# Mutating a nanobody against a Panacea domain-containing protein

The target comes from a Panacea domain-containing protein of Actinomycetes: MSAMKLQKLTYFSYGYHLAWDDEPMFPEPFEAWANGPVAPALYADHRRRYILDAGDISGDPDRLAPNQRESIDIVLDKLGSYSAHQLSEASHHEAGPWQMARTRAGAQELERSTEQLRDEEIADYFAALAATGS

The starting binder is a 120-residue nanobody, numbered sequentially rather than by an antibody scheme: QVQLQESGGGLVQAGGSLRLSCAASGSTSSIKVTGWYRQAPGKQRELLASILKYGTTIYADSVKDRFTISRDNAKNTVYLQINSLKPEDTAVYYCNSGVLRGPSSEYSYWGQGTQVTVSS

Predicted complex (target, then binder):
């Protein structure tokens, strides 16, 4: 699995978990970078890297709560076959949290921004996706 | 479990307005989305508007100019304000609240419906 694909699956895992269980999977914020949502502070602490490697069988699953592991497993089962490009396109959805943050920042296309995505917008967006997908 | 009770329907002249209420009781903290639907005789039930847990609202194109969904969290009640009513808005109006757990694990609860009749 490419590093880009892993970062995208981390965003989707975070979003669905937040919608399903009303708790952030991790405290580090996502930022609305030109190429999609990124959680840059998440990698500053090596102990928390295992959350991002949950689909990697060499990681340490004991650092995740049971409900967090369940959410990651469901997302990997449903989205793991998609390409990094397909996941990236989905993360740029015009009604989604990434675009909302870009708009708040006044960021033009391709313009650099570190504006944070808001958990309430993430939760509502992924709850709406889950409702339409069933 | 969640129980939903609609109210506020009735007979109204074309051009009039009504405010429909959907009062929720039971395990209401688990609700992630509440939607208003309507069904006219011989037609399929259609989604009109939804309000999500953190306040995001979504509207069907056919009604977005005339209908407004809102929520009073203190009363566990979701409202649908329906303005500029036309005879074709005549239907039974239902609310539905969804509880989500994963892509395959979702529950929804329906109210009994409230009749809206618009006279010409």
């Amino acid at each position: 699995m490419s590093a880009m694909k892993l970062q995208k699956l981390t965003y989707f895992s975070y979003g669905y978990h937040l919608a399903w269980d009303d708790e952030p999977m991790f405290p580090e914020p996502f930022e609305a970078w030109a190429n999609g949502p990124v959680a840059p502070a998440l990698y500053a602490d090596h102990r928390r890297r295992y959350i991002l490697d949950a689909g990697d069988i060499s990681g340490d699953p004991d650092r995740l709560a049971p409900n967090q592991r369940e959410s990651i497993d469901i997302v990997l089962d449903k989205l793991g076959s998609y390409s990094a490009h397909q996941l990236s396109e989905a993360s740029h959805h015009e009604a989604g949290p990434w675009q909302m943050a870009r708009t708040r920042a006044g960021a033009q296309e391709l313009e650099r921004s570190t504006e944070q995505l808001r958990d309430e917008e993430i939760a509502d967006y992924f709850a709406a996706l889950a409702a339409t997908g069933s | 479990q969640v129980q939903l009770q609609e109210s506020g329907g009735g007979l109204v002249q074309a051009g009039g307005s009504l405010r429909l209420s959907c009062a929720a009781s039971g395990s209401t903290s688990s609700i992630k989305v509440t939607g208003w639907y309507r069904q006219a005789p011989g037609k399929q039930r259609e989604l009109l508007a939804s309000i999500l847990k953190y306040g995001t609202t979504i509207y069907a194109d056919s009604v977005k100019d005339r209908f407004t969904i809102s929520r009073d969290n203190a009363k566990n009640t979701v409202y649908l304000q329906i303005n500029s009513l036309k005879p074709e808005d005549t239907a039974v109006y239902y609310c539905n609240s969804g509880v989500l757990r994963g892509p395959s694990s979702e529950y929804s609860y329906w109210g009994q419906g409230t009749q809206v009749t618009v006279s010409s």

The target site is mostly helical, with acidic residues (Asp21, Asp22, Glu70, Asp124) beside nonpolar ones (Trp20, Ile74, Ala127). The binder's CDR1 loop meets Asp22, CDR2 gathers around Asp124, and CDR3 reaches Trp20 and Glu70. All structures and outcomes here are computed, and no binder has been made or tested.

## Lys53His/Arg101His

What does Lys53His/Arg101His do to binding? It is predicted to impair it, so the starting nanobody remains the working design. In CDR2, Lys53 forms a salt bridge with target Asp22; in CDR3, Arg101 pairs with target Asp21 and Glu70. Histidine, shorter and mostly neutral, keeps none of these bridges.

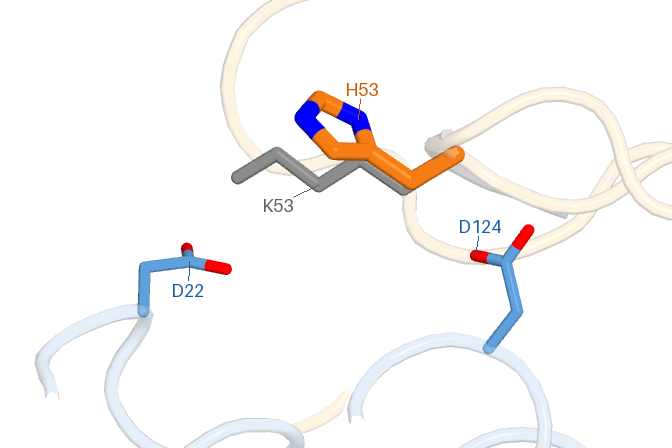
Lys53His near target Asp22 and Asp124, with the old side chain gray, the new one orange and target residues blue. Throughout, dashed lines are the polar contacts of just the one model drawn; the text goes by what most predictions agree on, which may be fewer bonds.

## Tyr54Arg/Pro103Thr

How does Tyr54Arg/Pro103Thr stack up against the working design? Far behind in predicted binding. Tyr54 normally rests against target Glu120, Ala123 and Asp124, and Pro103 against target Trp20 and Ile74. The variant cannot be placed reliably, so its contacts are unknown.

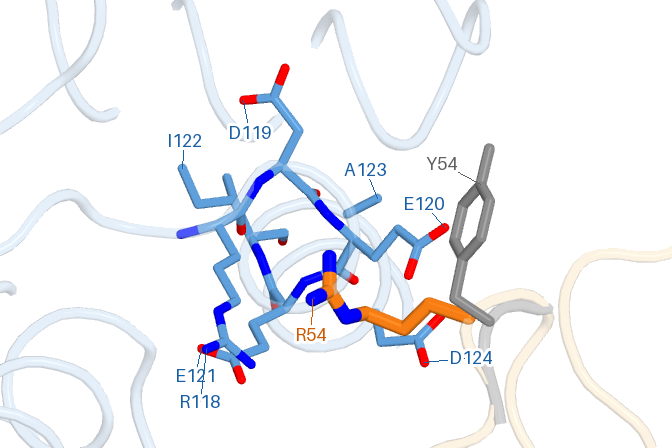
Tyr54Arg laid onto the earlier pose, near target Glu120, Ala123 and Asp124.

## Gly102Lys

Is it true that Gly102Lys would boost affinity? Yes, predicted affinity rises, and the mutation joins the working design. Glycine at this CDR3 position only grazes target Trp20 and Ile74. Lysine lies against both, forms salt bridges with target Asp21 and Glu70, and hydrogen-bonds to target Ser71 and the Asn67 backbone.

A hydrocarbon stem with a positive tip seems well suited to a nonpolar patch edged with acids. Binder Leu100 also gains contact with target Ala19, Trp20 and Ala131.

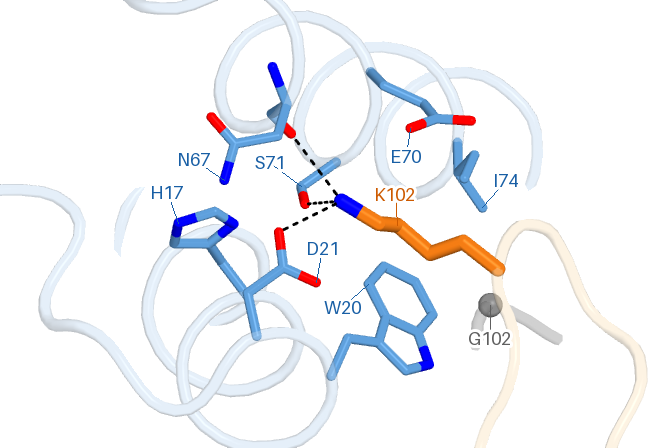
Gly102Lys among target Trp20, Asp21, Asn67, Glu70, Ser71 and Ile74.

## Lys53Asn/Thr56Arg/Lys102Thr/Pro103Phe

What happens with Lys53Asn/Thr56Arg/Lys102Thr/Pro103Phe? Modelled binding weakens greatly, and the pose changes. Arg56 pairs with target Glu120 and Asp124, and Phe103 settles around target Trp20 and Ile74. These gains apparently cannot replace the salt bridges lost with both lysines.

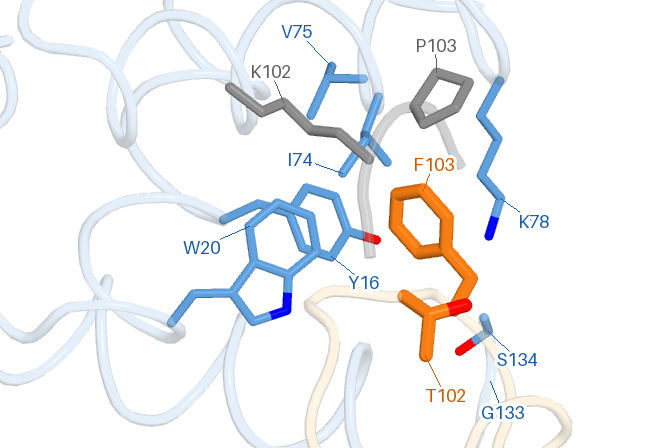
Lys102Thr/Pro103Phe near target Tyr16, Trp20 and Ile74, with the old binder laid onto the new pose.

## Leu52Phe/Pro103Arg

Where does Leu52Phe/Pro103Arg stand against the working design? Ahead in predicted binding, so both mutations are kept. Phe52 covers target Asp124, Ala127 and Ala128 just as leucine does, and Arg103, like proline, touches target Ile74.

Nearby, binder Tyr54 gains a hydrogen bond to target Asp22, and binder Lys32 one to the target's Trp20 backbone. Binder Lys53 now leans on Asp22 but loses its backbone bond to Asp124. The benefit may be indirect, and neither mutation can be credited alone.

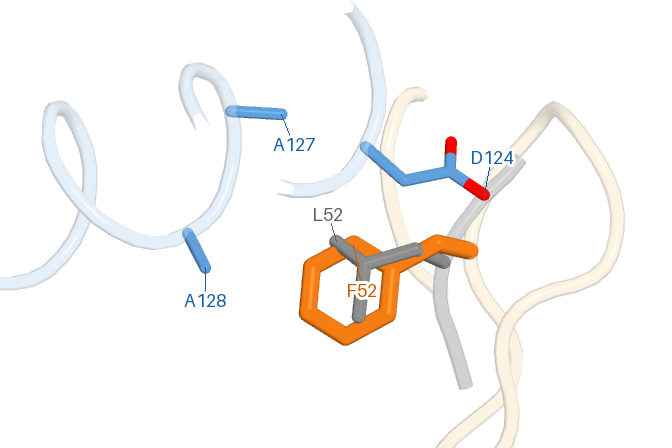
Leu52Phe beside target Asp124, Ala127 and Ala128.

## Tyr54Phe/Thr56Ile

Would Tyr54Phe/Thr56Ile raise affinity? No, computed affinity falls sharply. Both CDR2 residues keep their packing but lose a hydroxyl, removing side-chain hydrogen bonds from position 54 to target Asp22 and from position 56 to target Asp124. These acids probably need polar partners.

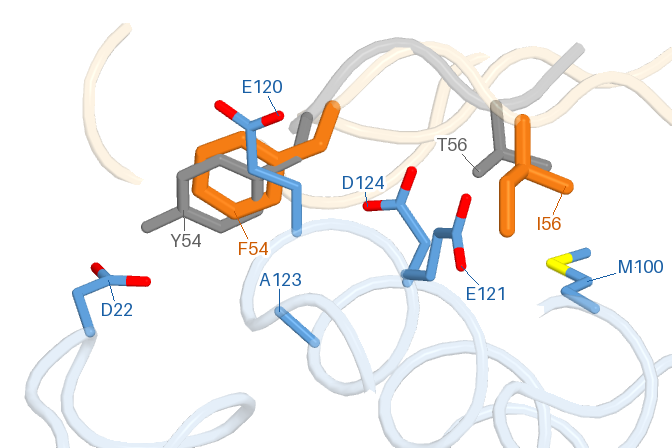
Tyr54Phe/Thr56Ile near target Asp22, Glu120, Ala123 and Asp124.

## Tyr54Asn

How does Tyr54Asn affect binding? It is predicted to damage it severely, leaving no dependable pose. Asparagine can donate hydrogen bonds, but is probably too small to cover the target helix at Glu120 and Ala123 while reaching Asp22.

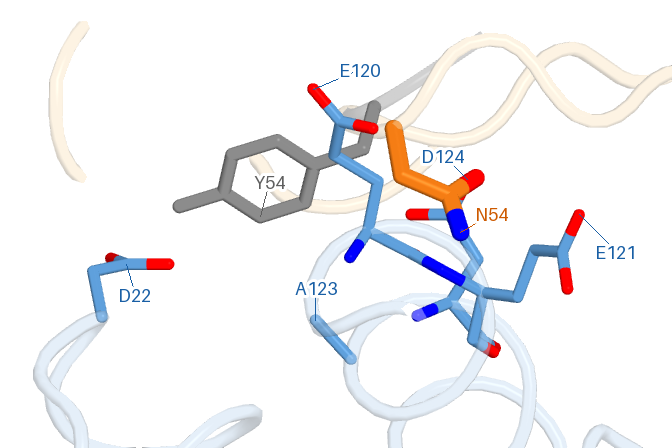
Tyr54Asn laid onto the earlier pose, near target Asp22, Glu120 and Asp124.

## Leu100Met/Arg103Lys

How does Leu100Met/Arg103Lys compare with the working design? It trails in modelled binding. Lys103 adds a salt bridge to target Glu70, but Met100 loses leucine's contacts with target Ala19 and Ala131. Branched leucine may fit this surface better, though the two effects cannot be separated.

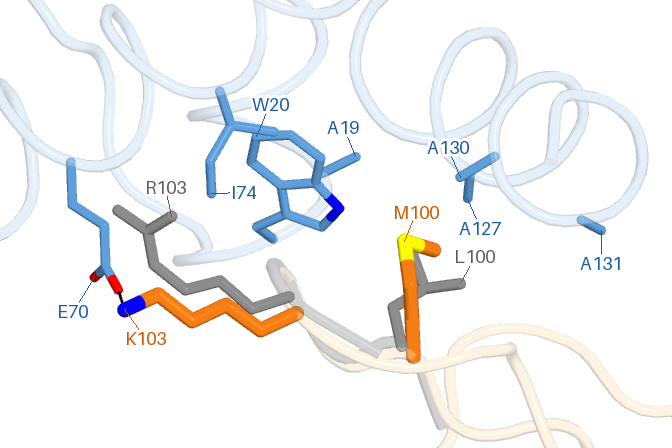
Leu100Met/Arg103Lys near target Ala19, Trp20, Glu70 and Ala131.

## Ser29Asp/Lys53Tyr/Tyr54Ser/Glu106Leu

Does Ser29Asp/Lys53Tyr/Tyr54Ser/Glu106Leu increase affinity? No, expected affinity drops steeply, and the pose is uncertain. Binder Lys53 and Tyr54, both partners of target Asp22, disappear, while Asp29 may repel that acid. Any effect of replacing Glu106, which touches target Ala131, is obscured.

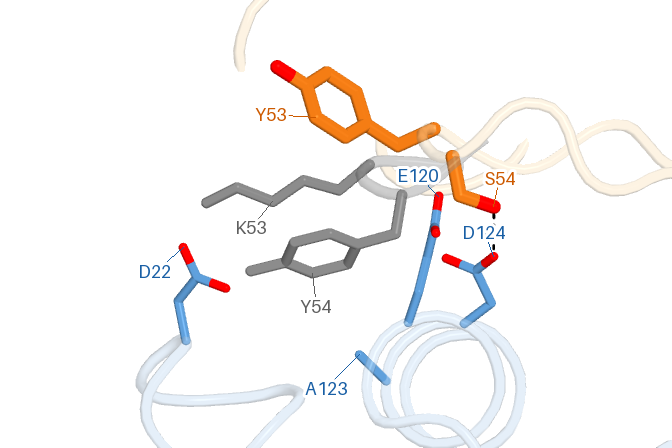
Lys53Tyr/Tyr54Ser with target Asp22, Glu120, Ala123 and Asp124.

## Lys102Gly

What does the reversal Lys102Gly do? It weakens predicted binding. Glycine gives up lysine's whole network around target Trp20 and Glu70. Binder Arg103 picks up target Trp20, Asp21 and Asn67, but appears to be an incomplete substitute.

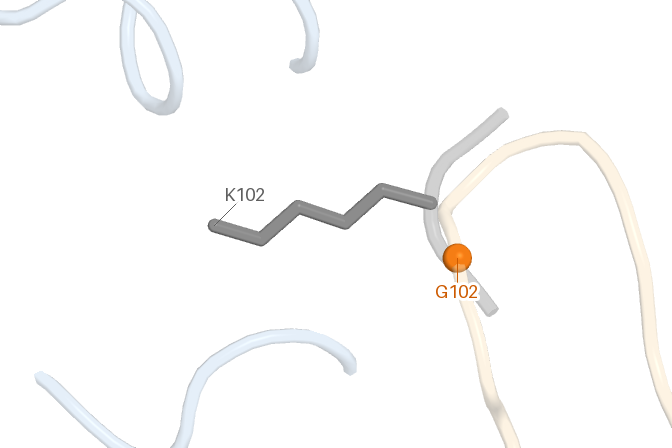
Lys102Gly, with the old binder laid onto the new pose.

## Lys53Arg/Arg103Ser

How does Lys53Arg/Arg103Ser fare against the working design? It falls behind in computed binding. Arg53 preserves the salt bridge to target Asp22, while short Ser103 loses target Ile74. That loss is a plausible cause, although arginine may also fit position 53 less well.

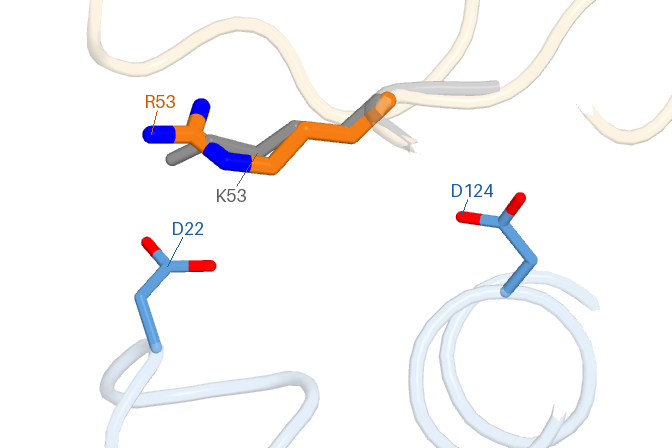
Lys53Arg beside target Asp22 and Asp124.

## Lys53Leu/Arg101Thr

Is affinity higher with Lys53Leu/Arg101Thr? No, it is predicted to be much lower. Leu53 makes a backbone hydrogen bond to target Asp124 but cannot pair with Asp22. Binder Arg101 by now only brushes target Trp20, as does threonine, so the lost charge at 53 is the likelier cause.

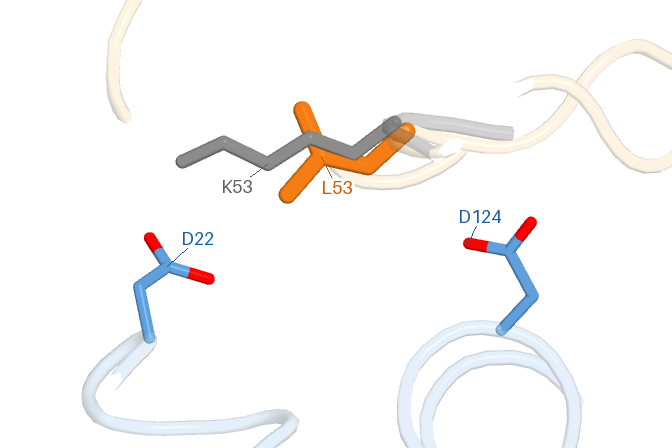
Lys53Leu beside target Asp22 and Asp124.

## Lys102Ile/Arg103Lys

What is the effect of Lys102Ile/Arg103Lys? Modelled binding declines. Ile102 merely skims target Ile74 and makes none of lysine's polar contacts. Lys103 trades target Ile74 for a salt bridge with Glu70, seemingly too little compensation.

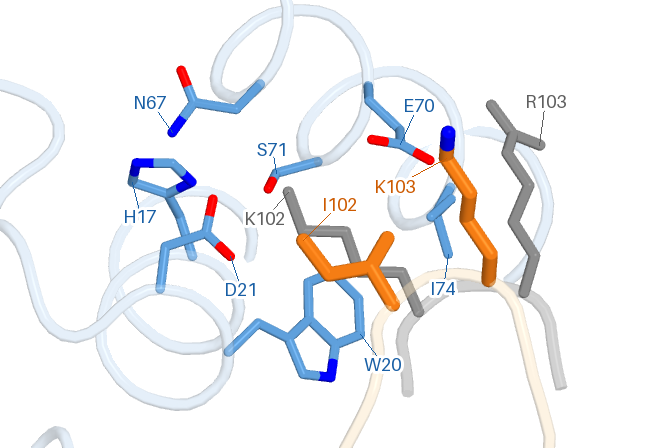
Lys102Ile/Arg103Lys among target Trp20, Asp21, Glu70 and Ile74.

## Phe52Asn/Leu100Ile/Lys102Gly/Arg103Lys

How does Phe52Asn/Leu100Ile/Lys102Gly/Arg103Lys measure up? Its predicted binding is far below the working design's, with no trustworthy pose. It removes the Lys102 network and alters both Phe52 and Leu100, which cover target Ala127, so several losses may add up.

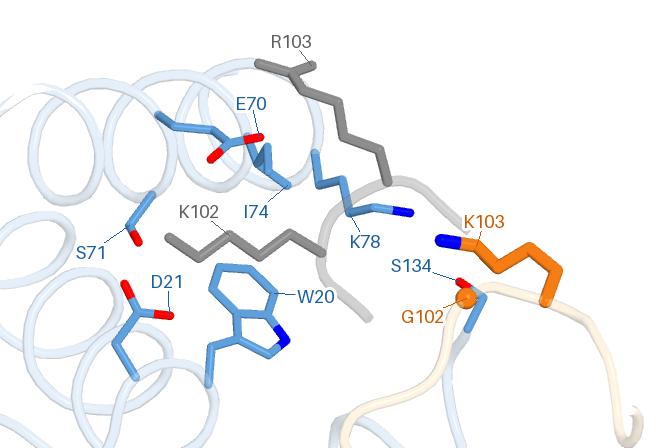
Lys102Gly/Arg103Lys laid onto the earlier pose, near target Trp20, Asp21, Glu70 and Ile74.

## Tyr54Ile

Would Tyr54Ile strengthen binding? No, computed affinity plunges, and the binder's placement is unresolved. Isoleucine offers neither tyrosine's flat ring for the target helix nor its hydroxyl for target Asp22, suggesting that hydrophobicity alone is insufficient.

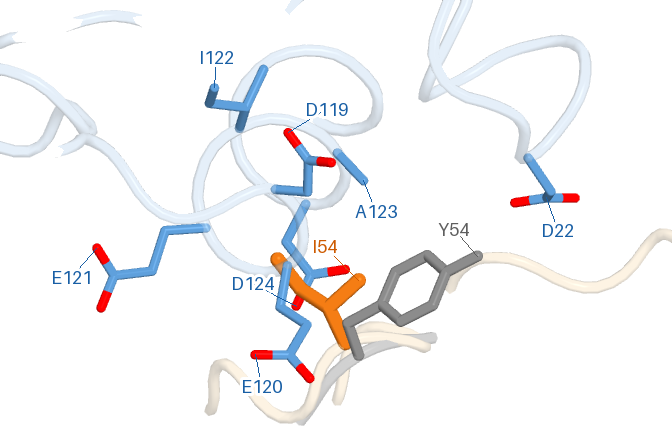
Tyr54Ile laid onto the earlier pose, near target Asp22, Glu120 and Asp124.

## Lys53Met/Arg101Leu

What does Lys53Met/Arg101Leu do to binding? It is expected to impair it greatly. Methionine resembles lysine in shape but lacks its charge: the salt bridge to target Asp22 goes, as does binder Tyr54's hydrogen bond to that acid. Position 101 stays marginal, again pointing to Lys53.

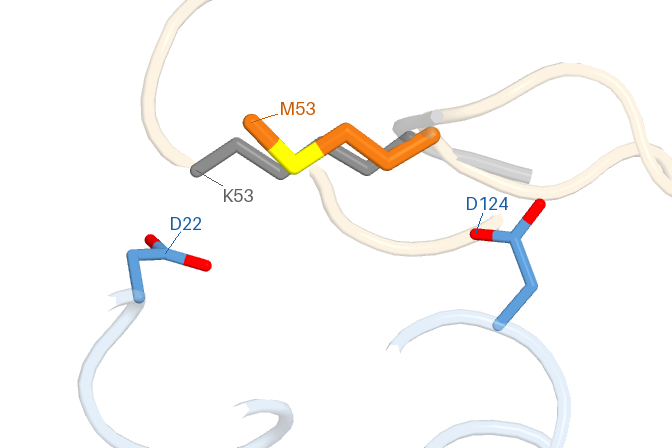
Lys53Met beside target Asp22 and Asp124.

## Ser29Asn/Lys32Phe/Lys53Tyr/Lys102Ile

Where does Ser29Asn/Lys32Phe/Lys53Tyr/Lys102Ile land relative to the working design? Far behind in predicted binding, without a reliable pose. Binder Ser29 is peripheral, but Lys32 and Lys53 both pair with target Asp22, and Lys102 with target Asp21 and Glu70. Removing those charges probably spoils the electrostatic match.

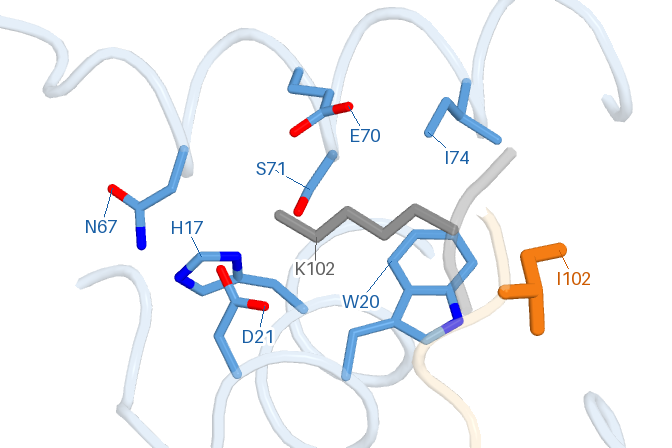
Lys102Ile laid onto the earlier pose, near target Trp20, Asp21 and Glu70.

## Val33Ile/Gly98Ile/Ser105Gly/Glu106Pro

Is it true that Val33Ile/Gly98Ile/Ser105Gly/Glu106Pro would boost affinity? Yes, predicted affinity goes up, and all four mutations are kept. In CDR3, Ile98 adds packing against target Ala131, Pro106 retains glutamate's contact there, and position 105 still has no lasting contact. Ile33 in CDR1 now just reaches target Ala127, Ala128 and Ala131.

More nonpolar cover, less negative charge or a reshaped loop could each contribute, and no design separates them.

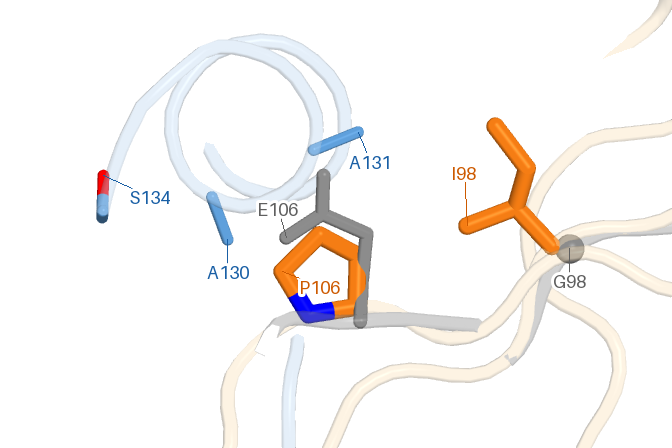
Gly98Ile/Glu106Pro near target Ala130, Ala131 and Ser134.

## The resulting nanobody

The best design carries Val33Ile/Leu52Phe/Gly98Ile/Gly102Lys/Pro103Arg/Ser105Gly/Glu106Pro and is predicted to bind far better than the start: QVQLQESGGGLVQAGGSLRLSCAASGSTSSIKITGWYRQAPGKQRELLASIFKYGTTIYADSVKDRFTISRDNAKNTVYLQINSLKPEDTAVYYCNSIVLRKRSGPYSYWGQGTQVTVSS

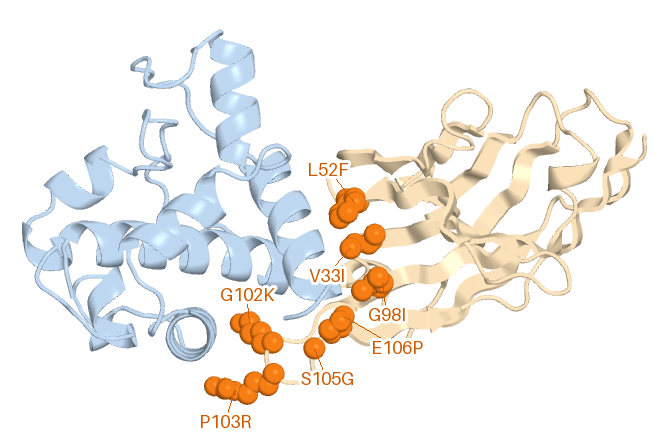
The final complex, with the target pale blue, the binder pale orange and side chains that differ from the start as orange spheres.

## What this target wants

The predictions favor positive side chains placed to meet the target's acids: binder Lys32 and Lys53 at Asp22, and binder Lys102 reaching across Trp20 and Ile74 to Asp21 and Glu70. They also favor Tyr54 and Thr56 in CDR2, whose hydroxyls bond to target Asp22 and Asp124 while the backbone of positions 54 to 56 holds Asp124.

Over the target's alanines at 127, 128 and 131, the favored design is nonpolar, using Phe52, Ile98, Leu100 and Pro106, and its long Arg103 reaches target Ile74. These choices are less certain because they come only from combined mutations.

The predictions argue against replacing binder Tyr54, putting neutral residues at 53 or 102, or giving up established contacts for a new salt bridge elsewhere.